User: How does this starting antibody Fv sit on its target, a DUF433 domain-containing protein from Nitrospirota?

Target: MSLNELRPDLLTLTAQGSIRIAETRITIESIIQGFRDGATPEEICQDFPALSLAQVYDVLAFYLTHQDAVESYLREQAQAAAGIRQELQVRHTTFLTNLRQRLTTRRSAAAPHA

Starting design: VH: QVELVQSGAEVKKPGESLKISCKGSGYDFTKSTIGWVRQAPGKGLEWMGIIFPGNSKIRYSPSFQGQVTISADKSISTAYLQWSSLKASDTAMYYCAREDEYNTPIDADYWGQGTLVTVSS VL: DIALTQPASVSGSPGQSITISCTGTSSAFGIDSYVSWYQQHPGKAPKLMIYEFSKRPSGVSNRFSGSKSGNTASLTISGLQAEDEADYYCSSSNVRGGKSVFGGGTKLTVL

Advisor: All structures and effects here are predicted, and none rests on a binding measurement. Numbering runs sequentially along each chain.

Heavy-chain F52 lies against target P49 and A50, while its CDR-H2 neighbours N55, K57 and R59 hydrogen-bond to the nearby target backbone. Light-chain Y34, E52 and V95 gather around target R25, joined by heavy-chain P105. Light-chain R96 rests on target F48, and light-chain G97 pairs backbone to backbone with target D47.

User: Heavy-chain D100, in CDR-H3, has no lasting contact with the target. What does D100L do?

Advisor: Computed binding stays about level. The leucine only grazes target R25, probably too lightly to matter here. The starting design remains the current lead.

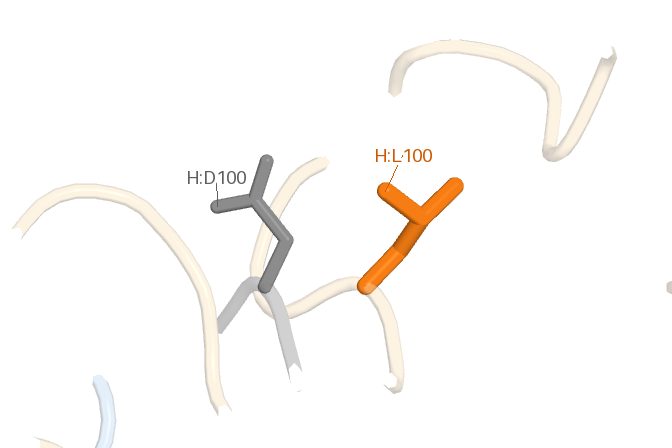
Heavy-chain D100L is shown with the old side chain gray and the new one orange; target residues, otherwise blue, are too distant to appear. Each close-up shows one of several predicted models, with close polar atoms joined by dashes; the text goes by what most predictions agree on, which may be fewer bonds.

User: Light-chain D32, in CDR-L1, hydrogen-bonds to target S30. How does D32T fare?

Advisor: It is predicted to destabilize the complex severely, and the variant cannot be placed reliably. Threonine can hydrogen-bond too, but may lack the reach or charge this site needs.

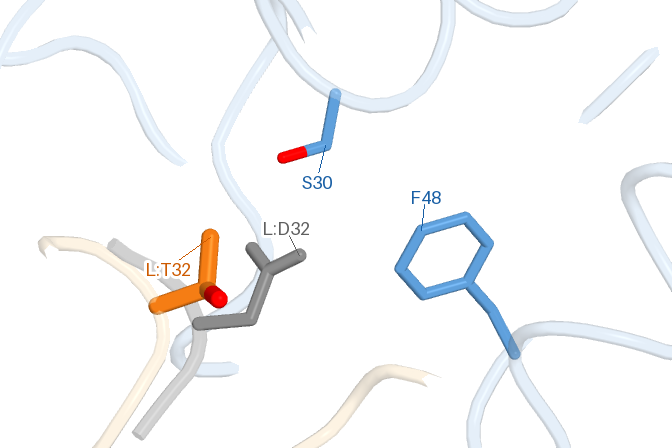
Light-chain D32T is overlaid on the earlier pose beside target S30 and F48.

User: What about light-chain V95P, where the CDR-L3 valine sits against target R25 and I26?

Advisor: The modelled interaction gets much weaker, with no dependable binding arrangement. Proline restricts the backbone and removes its amide hydrogen, so it may distort the loop.

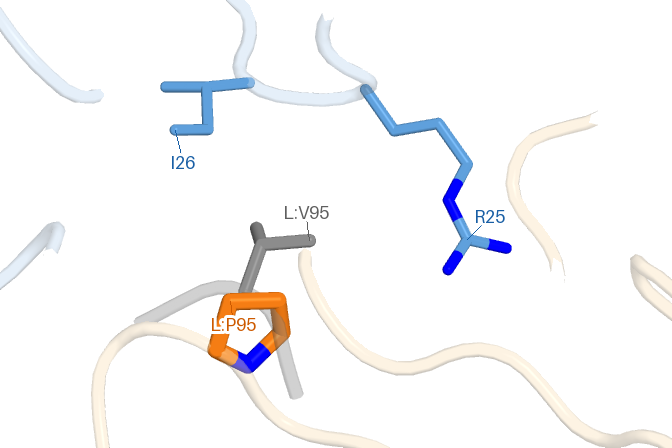
Light-chain V95P is superimposed on the earlier pose with target R25 and I26.

User: Light-chain E52, in CDR-L2, forms a salt bridge with target R20 and leans on R25. What happens with E52P?

Advisor: Computed binding goes down sharply. The new contacts are uncertain, but proline cannot supply a negative charge beside these arginines and might also bend the loop.

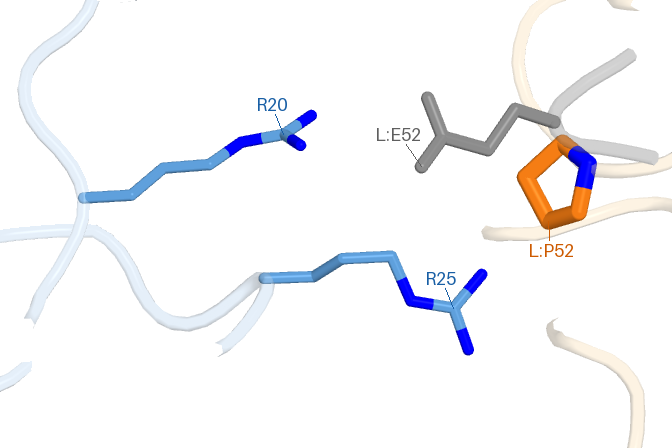
Light-chain E52P is laid onto the earlier pose near target R20 and R25.

User: And light-chain S93W, at a CDR-L3 serine that just brushes target R25?

Advisor: This mutation is expected to hurt. No trustworthy placement emerges, though the indole may simply be too large for the space.

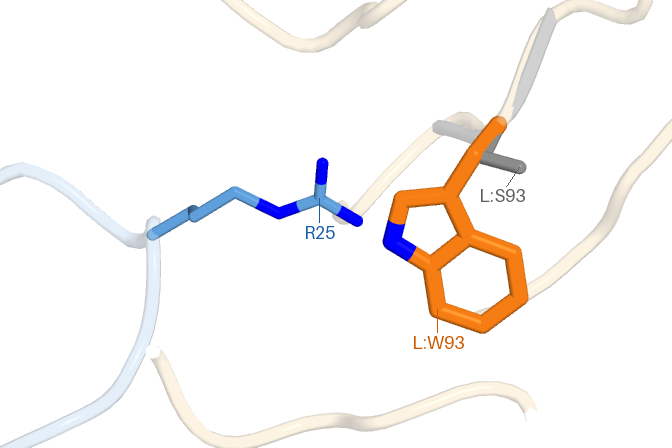
Light-chain S93W is overlaid on the earlier pose next to target R25.

User: Heavy-chain E101, in CDR-H3, rests against target A50. How does E101L compare?

Advisor: It roughly ties the current lead in silico and is not kept. Leucine skims target T24, R25 and A50, while light-chain E52 gains a salt bridge to target R25. That gain may offset the looser contact with A50.

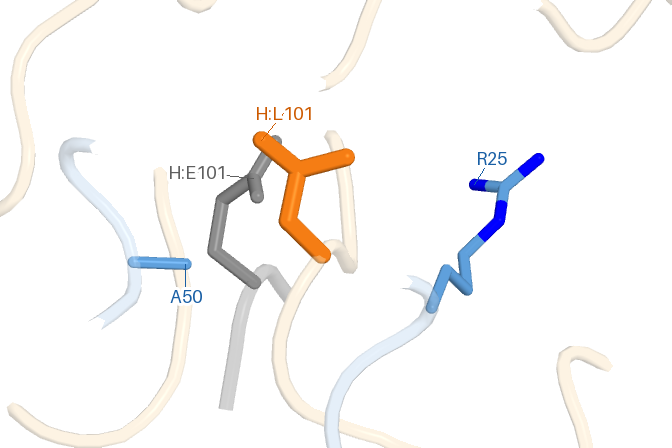
Heavy-chain E101L appears with target R25 and A50.

User: In the same loop, heavy-chain N103 lightly touches target E23. What comes of N103R?

Advisor: The modelled interaction is essentially unchanged. Arginine also merely brushes target E23, so the opposite charges apparently fail to form a useful pair.

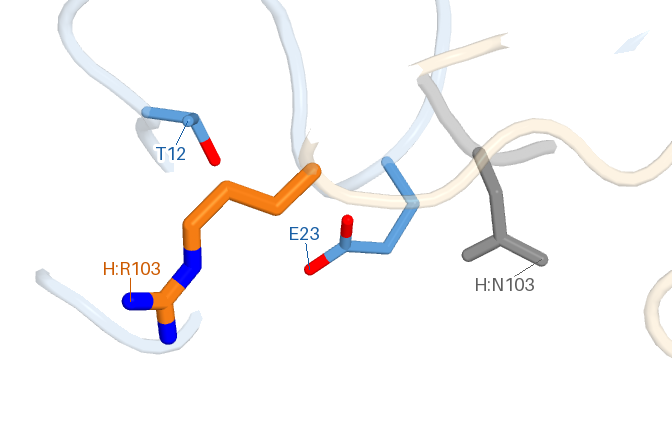
Heavy-chain N103R is shown near target T12 and E23, with the old binder laid onto the new pose.

User: Heavy-chain K57 hydrogen-bonds to the backbone of target C45 and L51 and lies along P49. What does K57M do?

Advisor: It underperforms in silico, and its position on the target is unresolved. Methionine has a similar length but lacks the ammonium group, which suggests that donating bonds to backbone carbonyls matters.

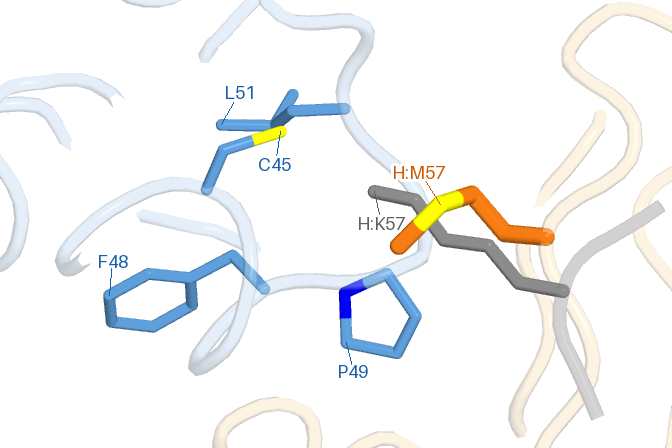
Heavy-chain K57M is drawn among target C45, F48, P49 and L51.

User: What about heavy-chain Y102I? That CDR-H3 tyrosine has glancing contact with target E23, T24 and A50.

Advisor: Computed binding holds steady. Isoleucine still grazes target E23 and T24, so the ring seems to contribute little in this design.

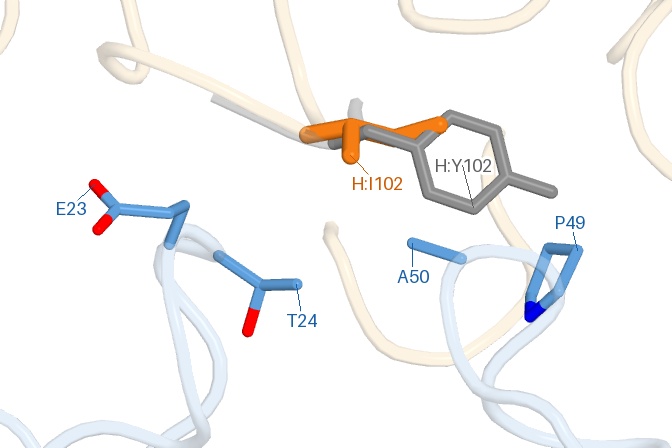
Heavy-chain Y102I appears beside target E23, T24, P49 and A50.

User: Heavy-chain N55 hydrogen-bonds to the backbone of target P49. How does the N55W trial go?

Advisor: It is expected to neither help nor hurt. Tryptophan bonds to the backbone of target A50 instead and covers A50, L51 and S52, while light-chain E52 gains a salt bridge to target R25. The contacts do not explain why these additions bring no benefit.

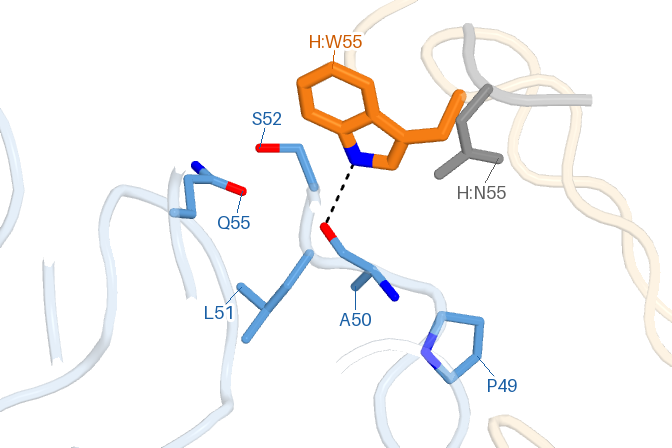
Heavy-chain N55W is shown with target P49, A50, L51, S52 and Q55.

User: Light-chain I31, in CDR-L1, makes no persistent target contact. What is the effect of I31F?

Advisor: The modelled interaction gets weaker. Without a reliable arrangement the cause is unclear, although a rigid aromatic ring may fit poorly here.

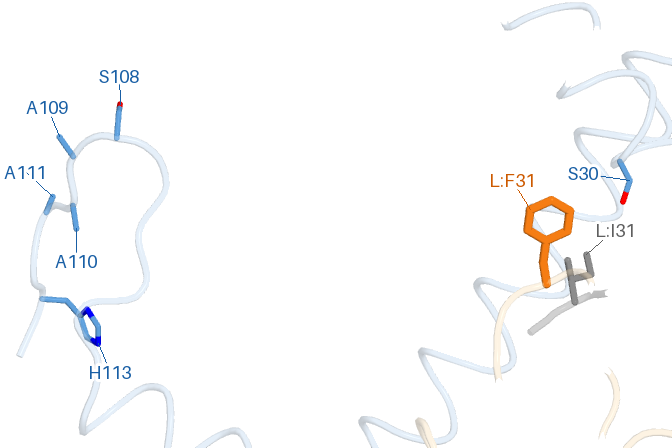
Light-chain I31F is drawn with target S30, S108 to A111, and H113.

User: Light-chain Y34, also in CDR-L1, lies against target R25 and hydrogen-bonds to its backbone. What about Y34D?

Advisor: This is expected to hurt badly, leaving the starting design as the current lead. The variant finds no clear placement. Despite its complementary charge, aspartate is probably too short to replace the tyrosine's surface and backbone bond.

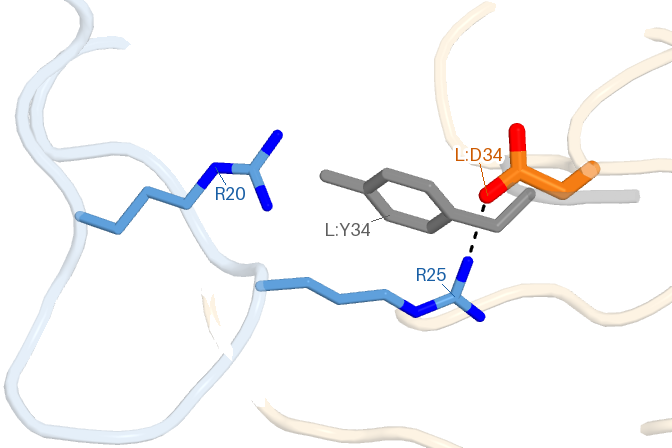
Light-chain Y34D appears with target R20 and R25.

User: Returning to light-chain I31, with no steady partner on the target, what does I31R do?

Advisor: Computed binding goes up substantially, and this variant becomes the current lead. Arginine settles against target E29, the pose shifts, and light-chain V95 gains contact with target F48. No salt bridge is modelled for the new arginine, but a flexible, positive side chain plausibly suits that acidic neighbour better than isoleucine or phenylalanine does.

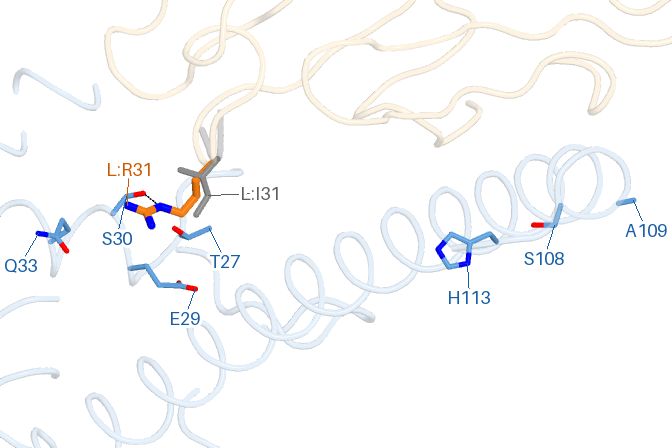
Light-chain I31R is shown with target residues including T27, E29, S30 and Q33.

User: On that background, how does heavy-chain K57L fare? The lysine still bonds to the backbone of target C45 and L51 and touches P49.

Advisor: It is predicted to destabilize the complex and is dropped. Leucine keeps the contact with target P49 but loses the hydrogen bonds, and light-chain V95 loses contact with target F48. Together with the methionine result, this suggests that hydrophobic contact cannot replace lysine's polar tip.

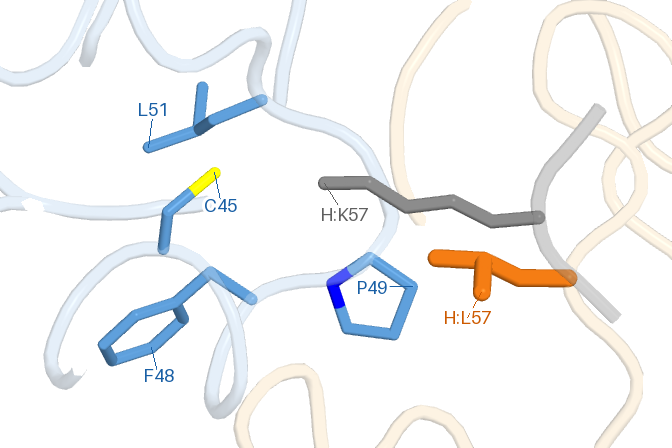
Heavy-chain K57L is drawn beside target C45, F48, P49 and L51.

User: Light-chain G98, in CDR-L3, just reaches target P49. What happens with G98V?

Advisor: It underperforms in silico by a wide margin, and its contacts cannot be assigned reliably. A branched side chain may crowd the interface or disfavor a turn that glycine permits.

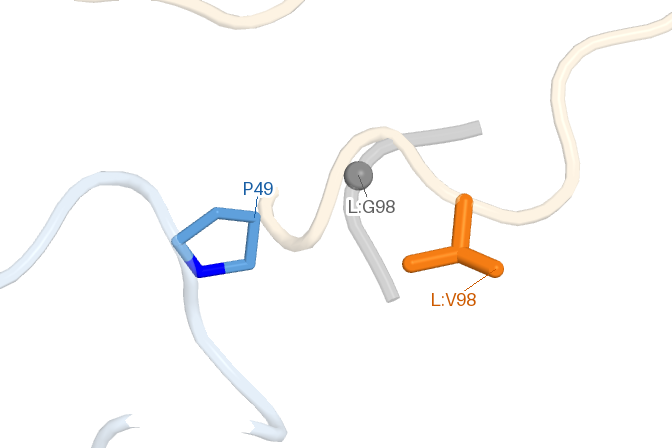
Light-chain G98V is superimposed on the earlier pose by target P49.

User: Heavy-chain D100 still lacks a stable target contact. What does D100L do in the current lead?

Advisor: Here it is predicted to stabilize the complex, and it is carried forward with light-chain I31R. Leucine again only grazes target R25, but heavy-chain Y102 now presses against target T12 and T24. The benefit may be indirect, with CDR-H3 settling in a way that the shifted pose allows, which would fit the neutral result earlier.

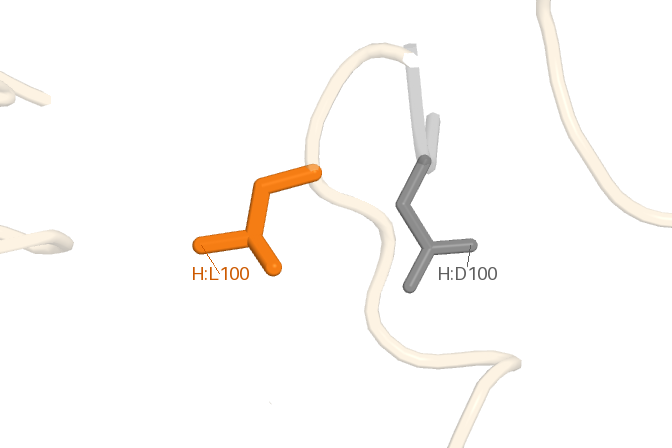
Heavy-chain D100L is shown with no target residue near enough to draw.

User: Heavy-chain Y102 now contacts target T12, T14, R20, E23, T24 and R25, and its backbone bonds to that of E23. What about Y102W?

Advisor: Computed binding hardly moves, so tyrosine stays. Tryptophan covers the same residues and hydrogen-bonds to the backbone of target E23 and T24, suggesting that either aromatic side chain suits this surface.

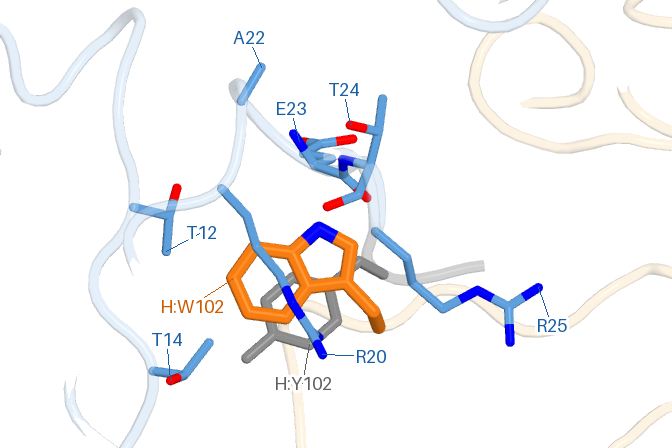
Heavy-chain Y102W appears with target T12, T14, R20 and A22 to R25.

User: Which design comes out best overall?

Advisor: Light-chain I31R + heavy-chain D100L far outperforms the starting design in silico, though its modelled interface is only moderately certain.

Final design: VH: QVELVQSGAEVKKPGESLKISCKGSGYDFTKSTIGWVRQAPGKGLEWMGIIFPGNSKIRYSPSFQGQVTISADKSISTAYLQWSSLKASDTAMYYCARELEYNTPIDADYWGQGTLVTVSS VL: DIALTQPASVSGSPGQSITISCTGTSSAFGRDSYVSWYQQHPGKAPKLMIYEFSKRPSGVSNRFSGSKSGNTASLTISGLQAEDEADYYCSSSNVRGGKSVFGGGTKLTVL

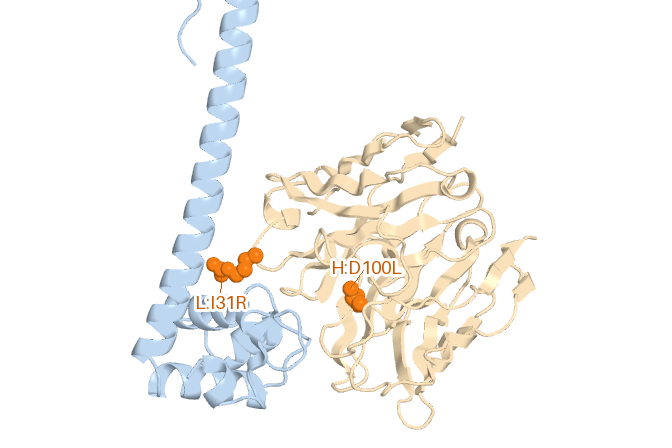
The whole final complex is shown with the target pale blue, the binder pale orange, and light-chain I31R and heavy-chain D100L as orange spheres.

User: What does this target want from a binder?

Advisor: Around target R20 and R25, the predictions favor an aromatic hydrogen-bond donor at light-chain Y34, an acid at light-chain E52 and a compact hydrophobe at light-chain V95. At target E29 and S30, they favor light-chain R31 and D32, a long positive side chain beside a short acceptor.

The target backbone from C45 to L51 appears to want hydrogen-bond donors, notably heavy-chain K57. Heavy-chain F52 and R59 and light-chain R96 and G97 also engage this stretch, though no trial tests them. With light-chain R31 present, leucine is favored at heavy-chain 100, and tyrosine or tryptophan then serves equally at heavy-chain 102.

The predictions argue against hydrophobic replacements for heavy-chain K57 and, in the light chain, against proline at 52 or 95, added bulk at 93 or 98, phenylalanine at 31, threonine at 32 and aspartate at 34. They favor preserving the existing polar anchors while varying loosely engaged positions next to them, whose value can change once the pose shifts.